Designing a nanobody against a TfoX C-terminal domain

The target is a TfoX C-terminal domain-containing protein from Alphaproteobacteria.

Target sequence: MPSPVSTIRNLGPAMEAAFARVDINSAEELRDLGADAAYARLLENGQRPHFIGYYVIVMGLQGRPWNDCKGEEKKALRKRFDALKAAHMDVGLSELEKILDEIGVRR

Starting nanobody, numbered sequentially along the chain: QVQLQESGGGLVQPGGSLRLSCAASGSIDDGTAAGWYRQAPGKQREPVAISWGVGTAAYAEPVKGRFTISRDNAQNKVYLQMNSLKPEDTAVYYCWLFDEETGEESWGQGTQVTVSS

This is the structural model for those sequences.
Amino acid sequence: MPSPVSTIRNLGPAMEAAFARVDINSAEELRDLGADAAYARLLENGQRPHFIGYYVIVMGLQGRPWNDCKGEEKKALRKRFDALKAAHMDVGLSELEKILDEIGVRR
Amino acid sequence: QVQLQESGGGLVQPGGSLRLSCAASGSIDDGTAAGWYRQAPGKQREPVAISWGVGTAAYAEPVKGRFTISRDNAQNKVYLQMNSLKPEDTAVYYCWLFDEETGEESWGQGTQVTVSS
């Protein structure tokens, strides 16, 4: 039986549910994808970005507690996080639809 | 910096429960991560639980399934429900806030939890 995502250090039922919504249904799948590819999937599905949510995943996949993320490592992870946001948040049709609703173009 | 004040610590028997509260002097919103850390005698401060966004949380391995972090942003409060307490949970528990935009951290003064018969 594949292991639940929540068996990965730091990760619990909430993160497991988030990954399930993007068809990442096991710890093995998440490890194979790696943090950045997995987080990109969350962003493309409309997950709101939270830096701490990102580095909790990065640290967990390394078997480390989230508070090991500090100093220069935290700065480097912030850069990776910002790059993921820039690359993956502008592709959703739902984002365009929100803009159109706000300016009154759509019903 | 936001000022943080913990309460709810005390002496409890093994298997018992406690609920810690943390009052913040400033606003908490979904861009503010909140958490609890603890420091046992002779050990370094270690993470216990954190919460971010709309109810997403992470837990340290020793407390998974026993502790639950929650928050009330309208009241600027953060909570830690601690069930099935063990002597190993004895520590000073610190409330923590993290502003995800600015990177600023705030720490409480700590509240003692002692699990002993």

All structures and binding effects described here are computed predictions, not laboratory measurements.

1. Problem: What do D30N in the nanobody's CDR1 and I50T in its CDR2 do together? Solution: Computed binding is about the same, so the starting design remains the current lead. Neutral N30 gives up a salt bridge to target R48 and only grazes target H50, while T50 keeps isoleucine's contacts with target I52 and W66. The bridge may be dispensable, though the two substitutions could offset each other.

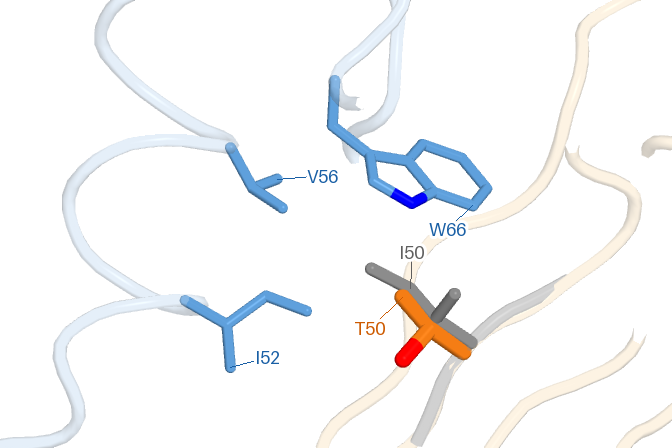
I50T beside target I52, V56 and W66, with the old side chain in gray, the new one in orange and target residues in blue. Dashes in these pictures mark polar contacts in a single prediction; a bond that most other predictions lack is treated as absent in the text.

2. Problem: How does E100Y in CDR3 affect the design? Solution: The mutant is expected to be a weaker binder. Binder E100 hydrogen-bonds to target H50 and the backbone of target F51 and I52, while its own backbone bonds to target R78. A bulky, neutral tyrosine probably cannot reproduce that network, but the mutant has no reliable bound structure to check.

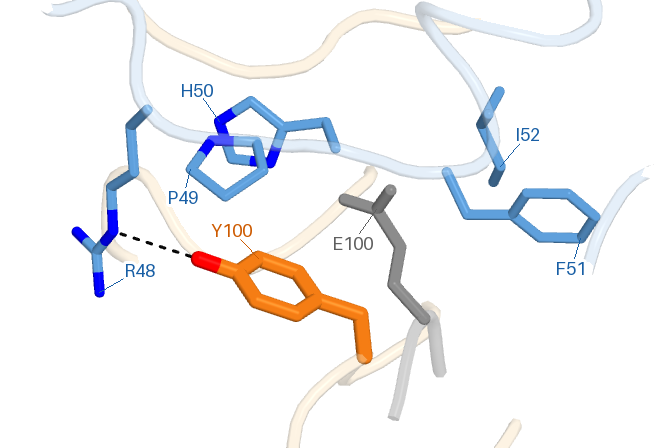
E100Y with target R48, P49, H50, F51 and I52.

3. Problem: What if E105D shortens an acidic side chain in CDR3? Solution: Computed binding goes down. Binder E105 only brushes target K74, and the mutant cannot be placed on the target with confidence. The charge is unchanged, so length or loop shape may matter, but that faint contact does not explain the loss.

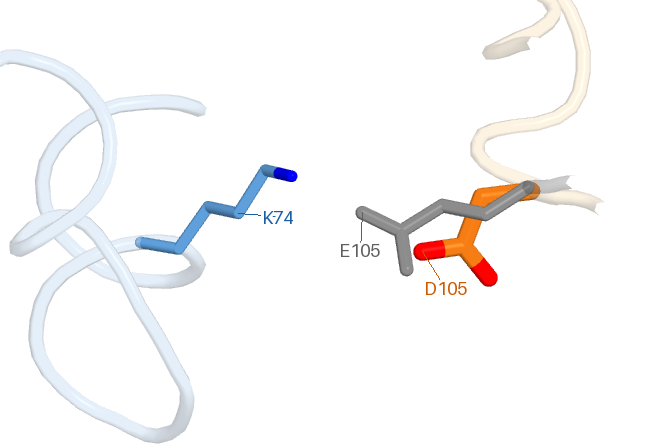
E105D with target K74.

4. Problem: What comes of removing a methyl group from CDR2 with A58G? Solution: It is predicted to diminish binding. Binder A58 rests against target W66. Glycine has no side chain to offer that ring and may also loosen the backbone, although how this mutant sits on the target is uncertain.

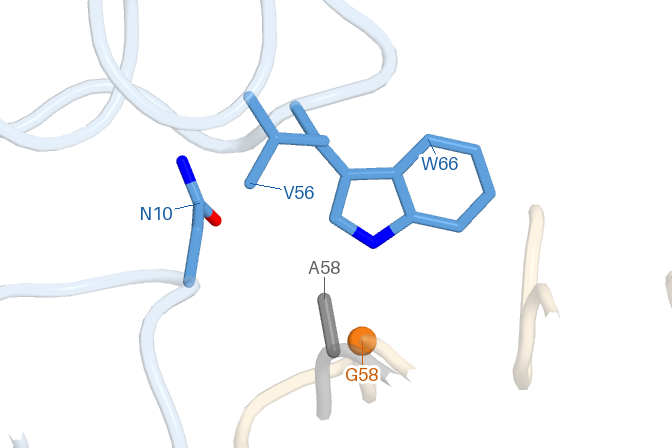
A58G with target N10, V56 and W66.

5. Problem: How does the neighboring substitution A57I fare? Solution: The result is a predicted loss. Binder A57 makes only marginal contact with target A14, and no dependable complex emerges for the mutant. The contacts leave the cause open.

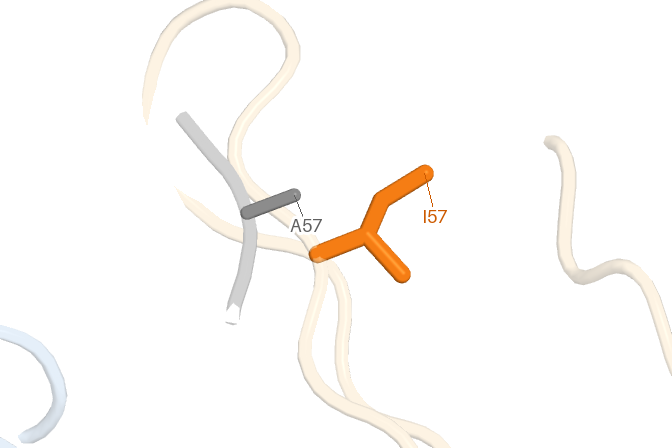
A57I, with no target residue close enough to be drawn.

6. Problem: What happens when F98Y adds a hydroxyl in CDR3? Solution: Computed binding goes up, and this mutant becomes the current lead. Phenylalanine lies against target K74, whereas tyrosine lies against target I52. That hydrophobic helix residue may be a better partner for an aromatic ring than a flexible lysine is. No hydrogen bond from the new hydroxyl to the target appears.

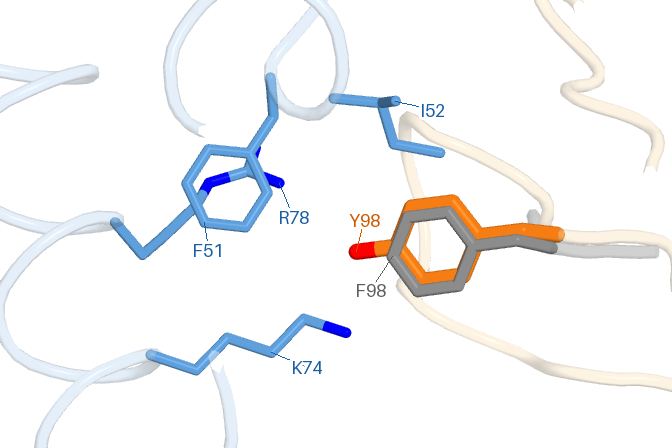
F98Y with target F51, I52, K74 and R78.

7. Problem: What is the effect of pairing I50V in CDR2 with E105R in CDR3? Solution: The pair is expected to reduce affinity sharply. In the current lead, binder I50 touches target W66 and binder E105 skims target K74. Valine trims hydrophobic surface and arginine brings positive charge near a lysine, but the mutant's placement is unresolved and neither substitution can be singled out.

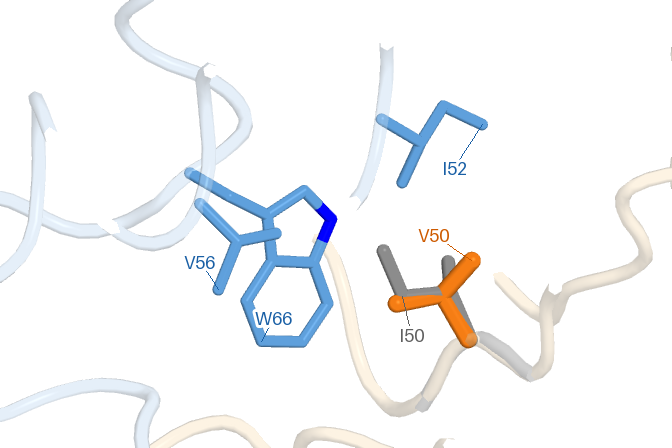
I50V, laid onto the earlier design's pose, with target I52, V56 and W66.

8. Problem: How does an aromatic residue do in CDR3, with E105Y alone? Solution: Computed binding falls steeply, and no trustworthy bound arrangement is found. Both aspartate and tyrosine now do worse than glutamate here. Since binder E105 hardly reaches target K74, it may instead help maintain the shape of CDR3.

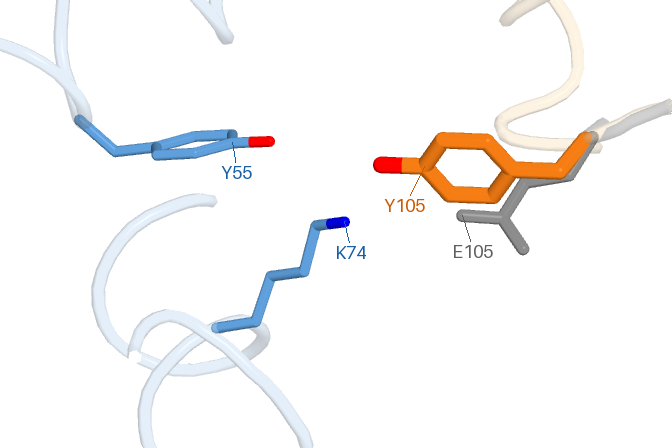
E105Y, laid onto the earlier design's pose, with target Y55 and K74.

9. Problem: What does T56M do in CDR2? Solution: It brings a large predicted gain and joins F98Y in the current lead. Both side chains contact target M15, but the longer, flexible methionine plausibly fits this nonpolar helix surface better. Elsewhere, binder W52 gains contact with target M15, binder A58 meets target N10, and binder Y59 forms a backbone-to-backbone hydrogen bond with that same N10. Binder E100 loses its bond to the target F51 backbone, apparently a small price for a better seated CDR2.

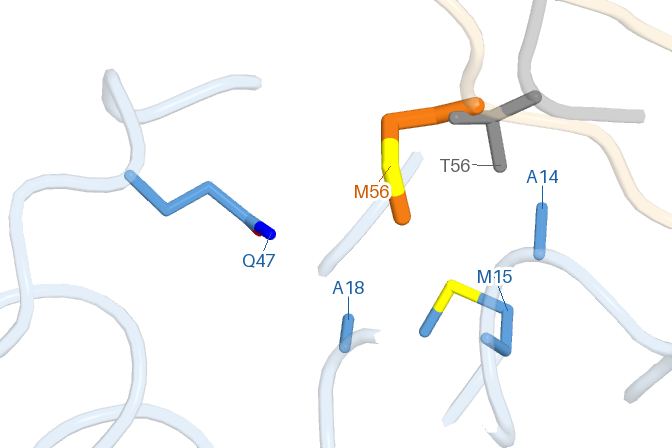
T56M with target A14, M15, A18 and Q47.

10. Problem: What if D30Q removes a negative charge from CDR1? Solution: Predicted affinity holds roughly steady, and the current lead stays. The salt bridge to target R48 gives way to a glancing contact with target H50. With no second substitution involved, this suggests that the bridge contributes little.

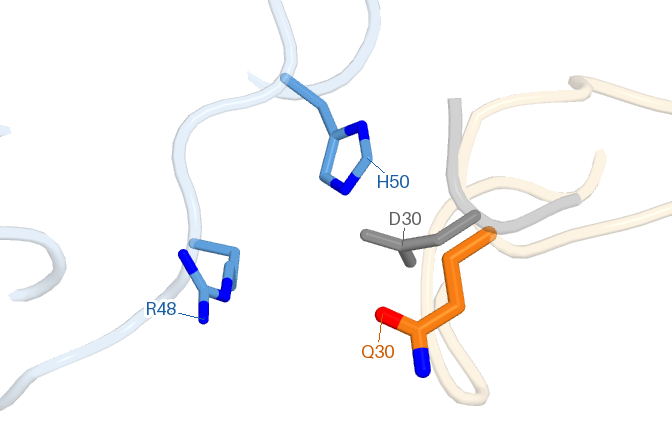
D30Q with target R48 and H50.

11. Problem: How does CDR2 respond to a ring, with M56F? Solution: The substitution is expected to reduce affinity. Phenylalanine reaches target A14, A18 and Q47 as well as M15, and binder E100 regains its bond to target F51. However, binder A58 leaves target V56, and binder Y59 and E61 lose their hydrogen bonds to the target N10 backbone. The rigid ring seems to win local contact by displacing the segment that follows it.

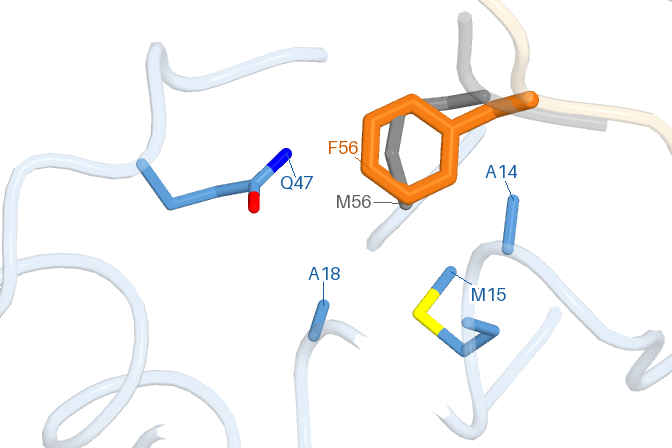
M56F with target A14, M15, A18 and Q47.

12. Problem: What follows from Y59L in CDR2? Solution: Computed binding is essentially unchanged, and the substitution is not kept. Leucine preserves the hydrogen bond to target N10, as makes sense for a bond between two backbones. Binder M56 adds contacts with target A18 and Q47, to no evident benefit.

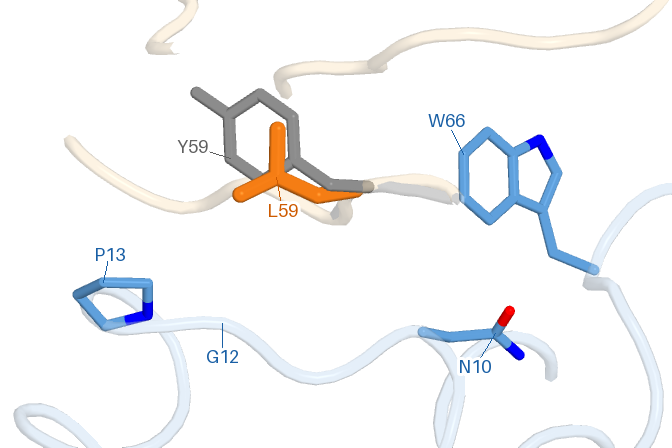
Y59L with target N10, G12, P13 and W66.

13. Problem: How do I50L in CDR2 and D99R in CDR3 fare together? Solution: They are predicted to boost binding, and both enter the current lead. Binder L50 touches target I52 and W66, where isoleucine in the preceding lead reaches only W66. Binder position 99 has no lasting target contact before or after. Leucine may fill the hydrophobic patch better, but the charge reversal could act indirectly, so the credit belongs to the pair.

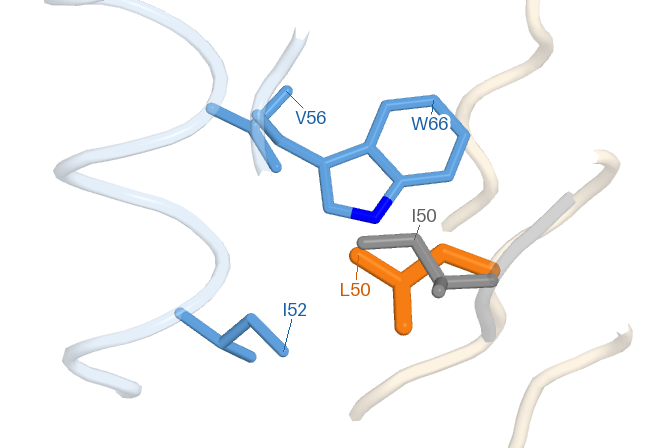
I50L with target I52, V56 and W66.

14. Problem: What does E104V change in CDR3? Solution: There is no clear predicted gain or loss, and the current lead stands. Neither glutamate nor valine consistently touches the target from this position, which fits the neutral result.

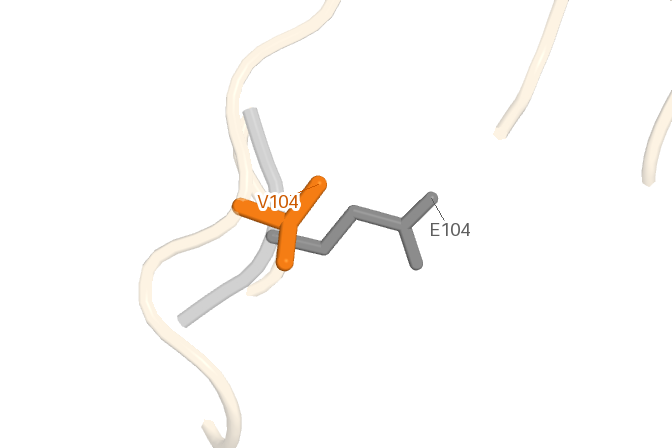
E104V, with no target residue near enough to be shown.

15. Problem: What if D30E lengthens the acidic side chain in CDR1? Solution: Expected affinity stays about level, so binder D30 remains. Glutamate keeps the salt bridge to target R48. Keeping that bridge and losing it give similar results, perhaps because surrounding water competes for both charges.

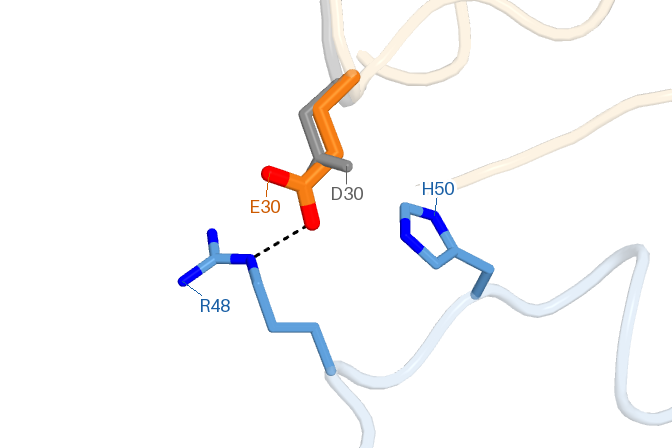
D30E with target R48 and H50.

16. Problem: What happens when CDR2 takes both G55K and A58P? Solution: The mutant is expected to be a much weaker binder. In the current lead, binder G55 grazes target A14, and binder A58 nestles against target V56 and W66. Losing glycine and adding proline could each strain the backbone, but without a reliable complex this mutant cannot show what goes amiss.

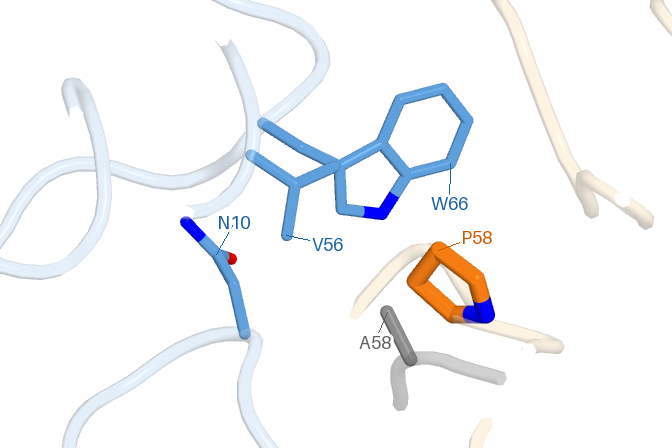
A58P with target N10, V56 and W66.

17. Problem: What results from G31T in CDR1 combined with M56I in CDR2? Solution: Computed binding drops a long way. Binder M56 sits firmly against target M15 and A18, while I56 only skims target A14, M15 and Q47. Binder T31 brushes target R48 and H50, where glycine has no stable contact. The backbones of binder D30 and W52 gain hydrogen bonds to target H50, binder E100 trades its bond to that histidine for a salt bridge with target R78, and binder A33 leaves target I52. A poor fit for branched isoleucine is plausible, though either substitution could drive the rearrangement.

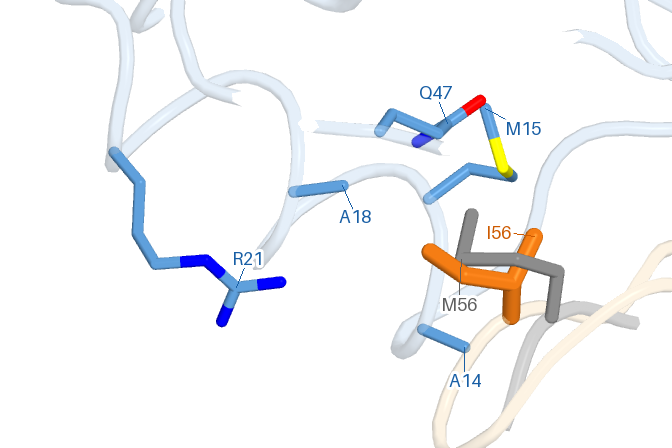
M56I with target A14, M15, A18, R21 and Q47.

18. Problem: What does A58P do on its own? Solution: It causes a large predicted loss, even without G55K. Proline keeps contact with target W66 but not V56. Binder Y59 and E61 lose their hydrogen bonds to target N10, and E61 also parts from target R9. New contacts from binder Y37, M56 and Y98 to target W66, A14 and K74, respectively, do not compensate. Proline probably distorts the stretch of backbone that pairs with the target loop.

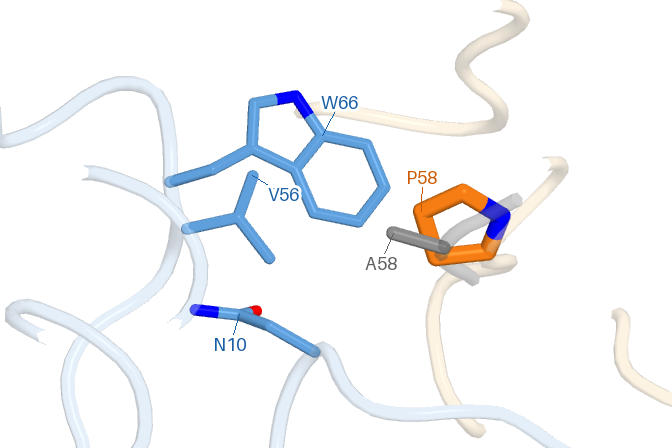
The single substitution A58P with target N10, V56 and W66.

19. Problem: How does reversing a CDR3 charge with E100K play out? Solution: It is predicted to diminish binding greatly. Lysine still lies against target H50 but no longer hydrogen-bonds to it. The binder D30 backbone gains a bond to that histidine, yet binder A33 and W52 both lose contact with target I52. Together with E100Y, this suggests that the site favors a carboxylate that can accept hydrogen bonds.

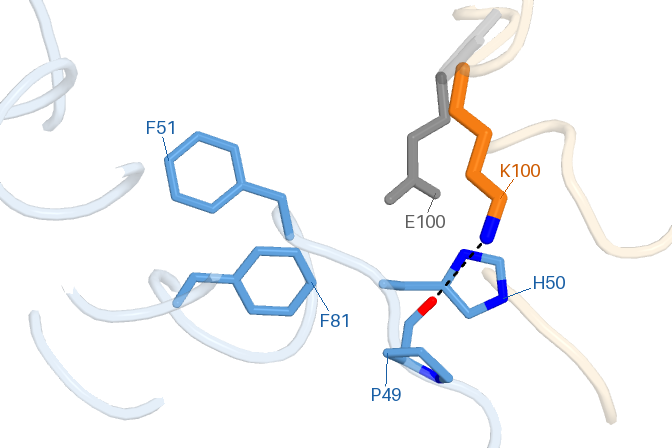
E100K with target P49, H50, F51 and F81.

The best design overall is mutant 13, which carries I50L, T56M, F98Y and D99R. It is expected to be a much stronger binder than the starting nanobody, and its interface is modelled with confidence.

Final sequence: QVQLQESGGGLVQPGGSLRLSCAASGSIDDGTAAGWYRQAPGKQREPVALSWGVGMAAYAEPVKGRFTISRDNAQNKVYLQMNSLKPEDTAVYYCWLYREETGEESWGQGTQVTVSS

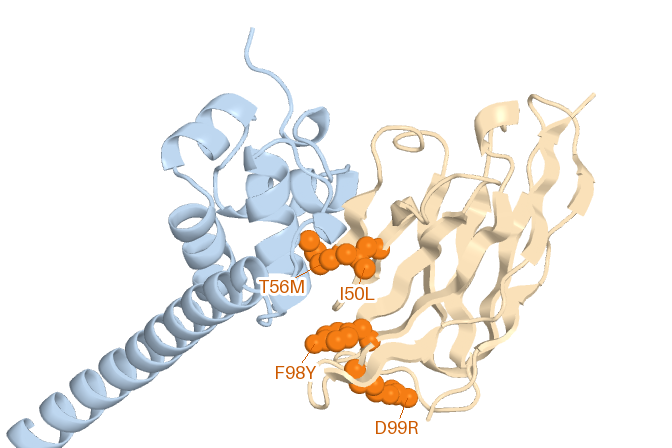
The whole final complex, with the target in pale blue, the binder in pale orange and the side chains that differ from the start as orange spheres.

The predictions favor a binder that covers the target's hydrophobic helix residues with well-fitted nonpolar side chains. Binder W52 spans target M15, H50, I52, G53 and V56, binder A33 and W96 meet target I52, and binder P47 meets target W66 and N67, though none of these positions is varied. Flexible methionine is preferred at binder position 56, against target M15 and A18, and small alanine at 58, against target V56 and W66. Leucine at 50 is favored in company with arginine at 99. Tyrosine is favored over phenylalanine at 98, although its contact with target I52 does not persist in the final complex.

Around that patch, the predictions favor polar anchors: glutamate at binder position 100 for target H50, and hydrogen bonds from binder Y59, E61 and K64 to the target backbone between S6 and L11. Binder positions 30, 59 and 104 tolerate the substitutions tried, while A57 and E105 are best left alone despite their faint contacts. The changes to avoid are glycine or proline at 58, phenylalanine and possibly isoleucine at 56, and lysine or tyrosine at 100. In these models, extra local contacts do not pay when they come at the cost of the hydrogen bonds to target N10.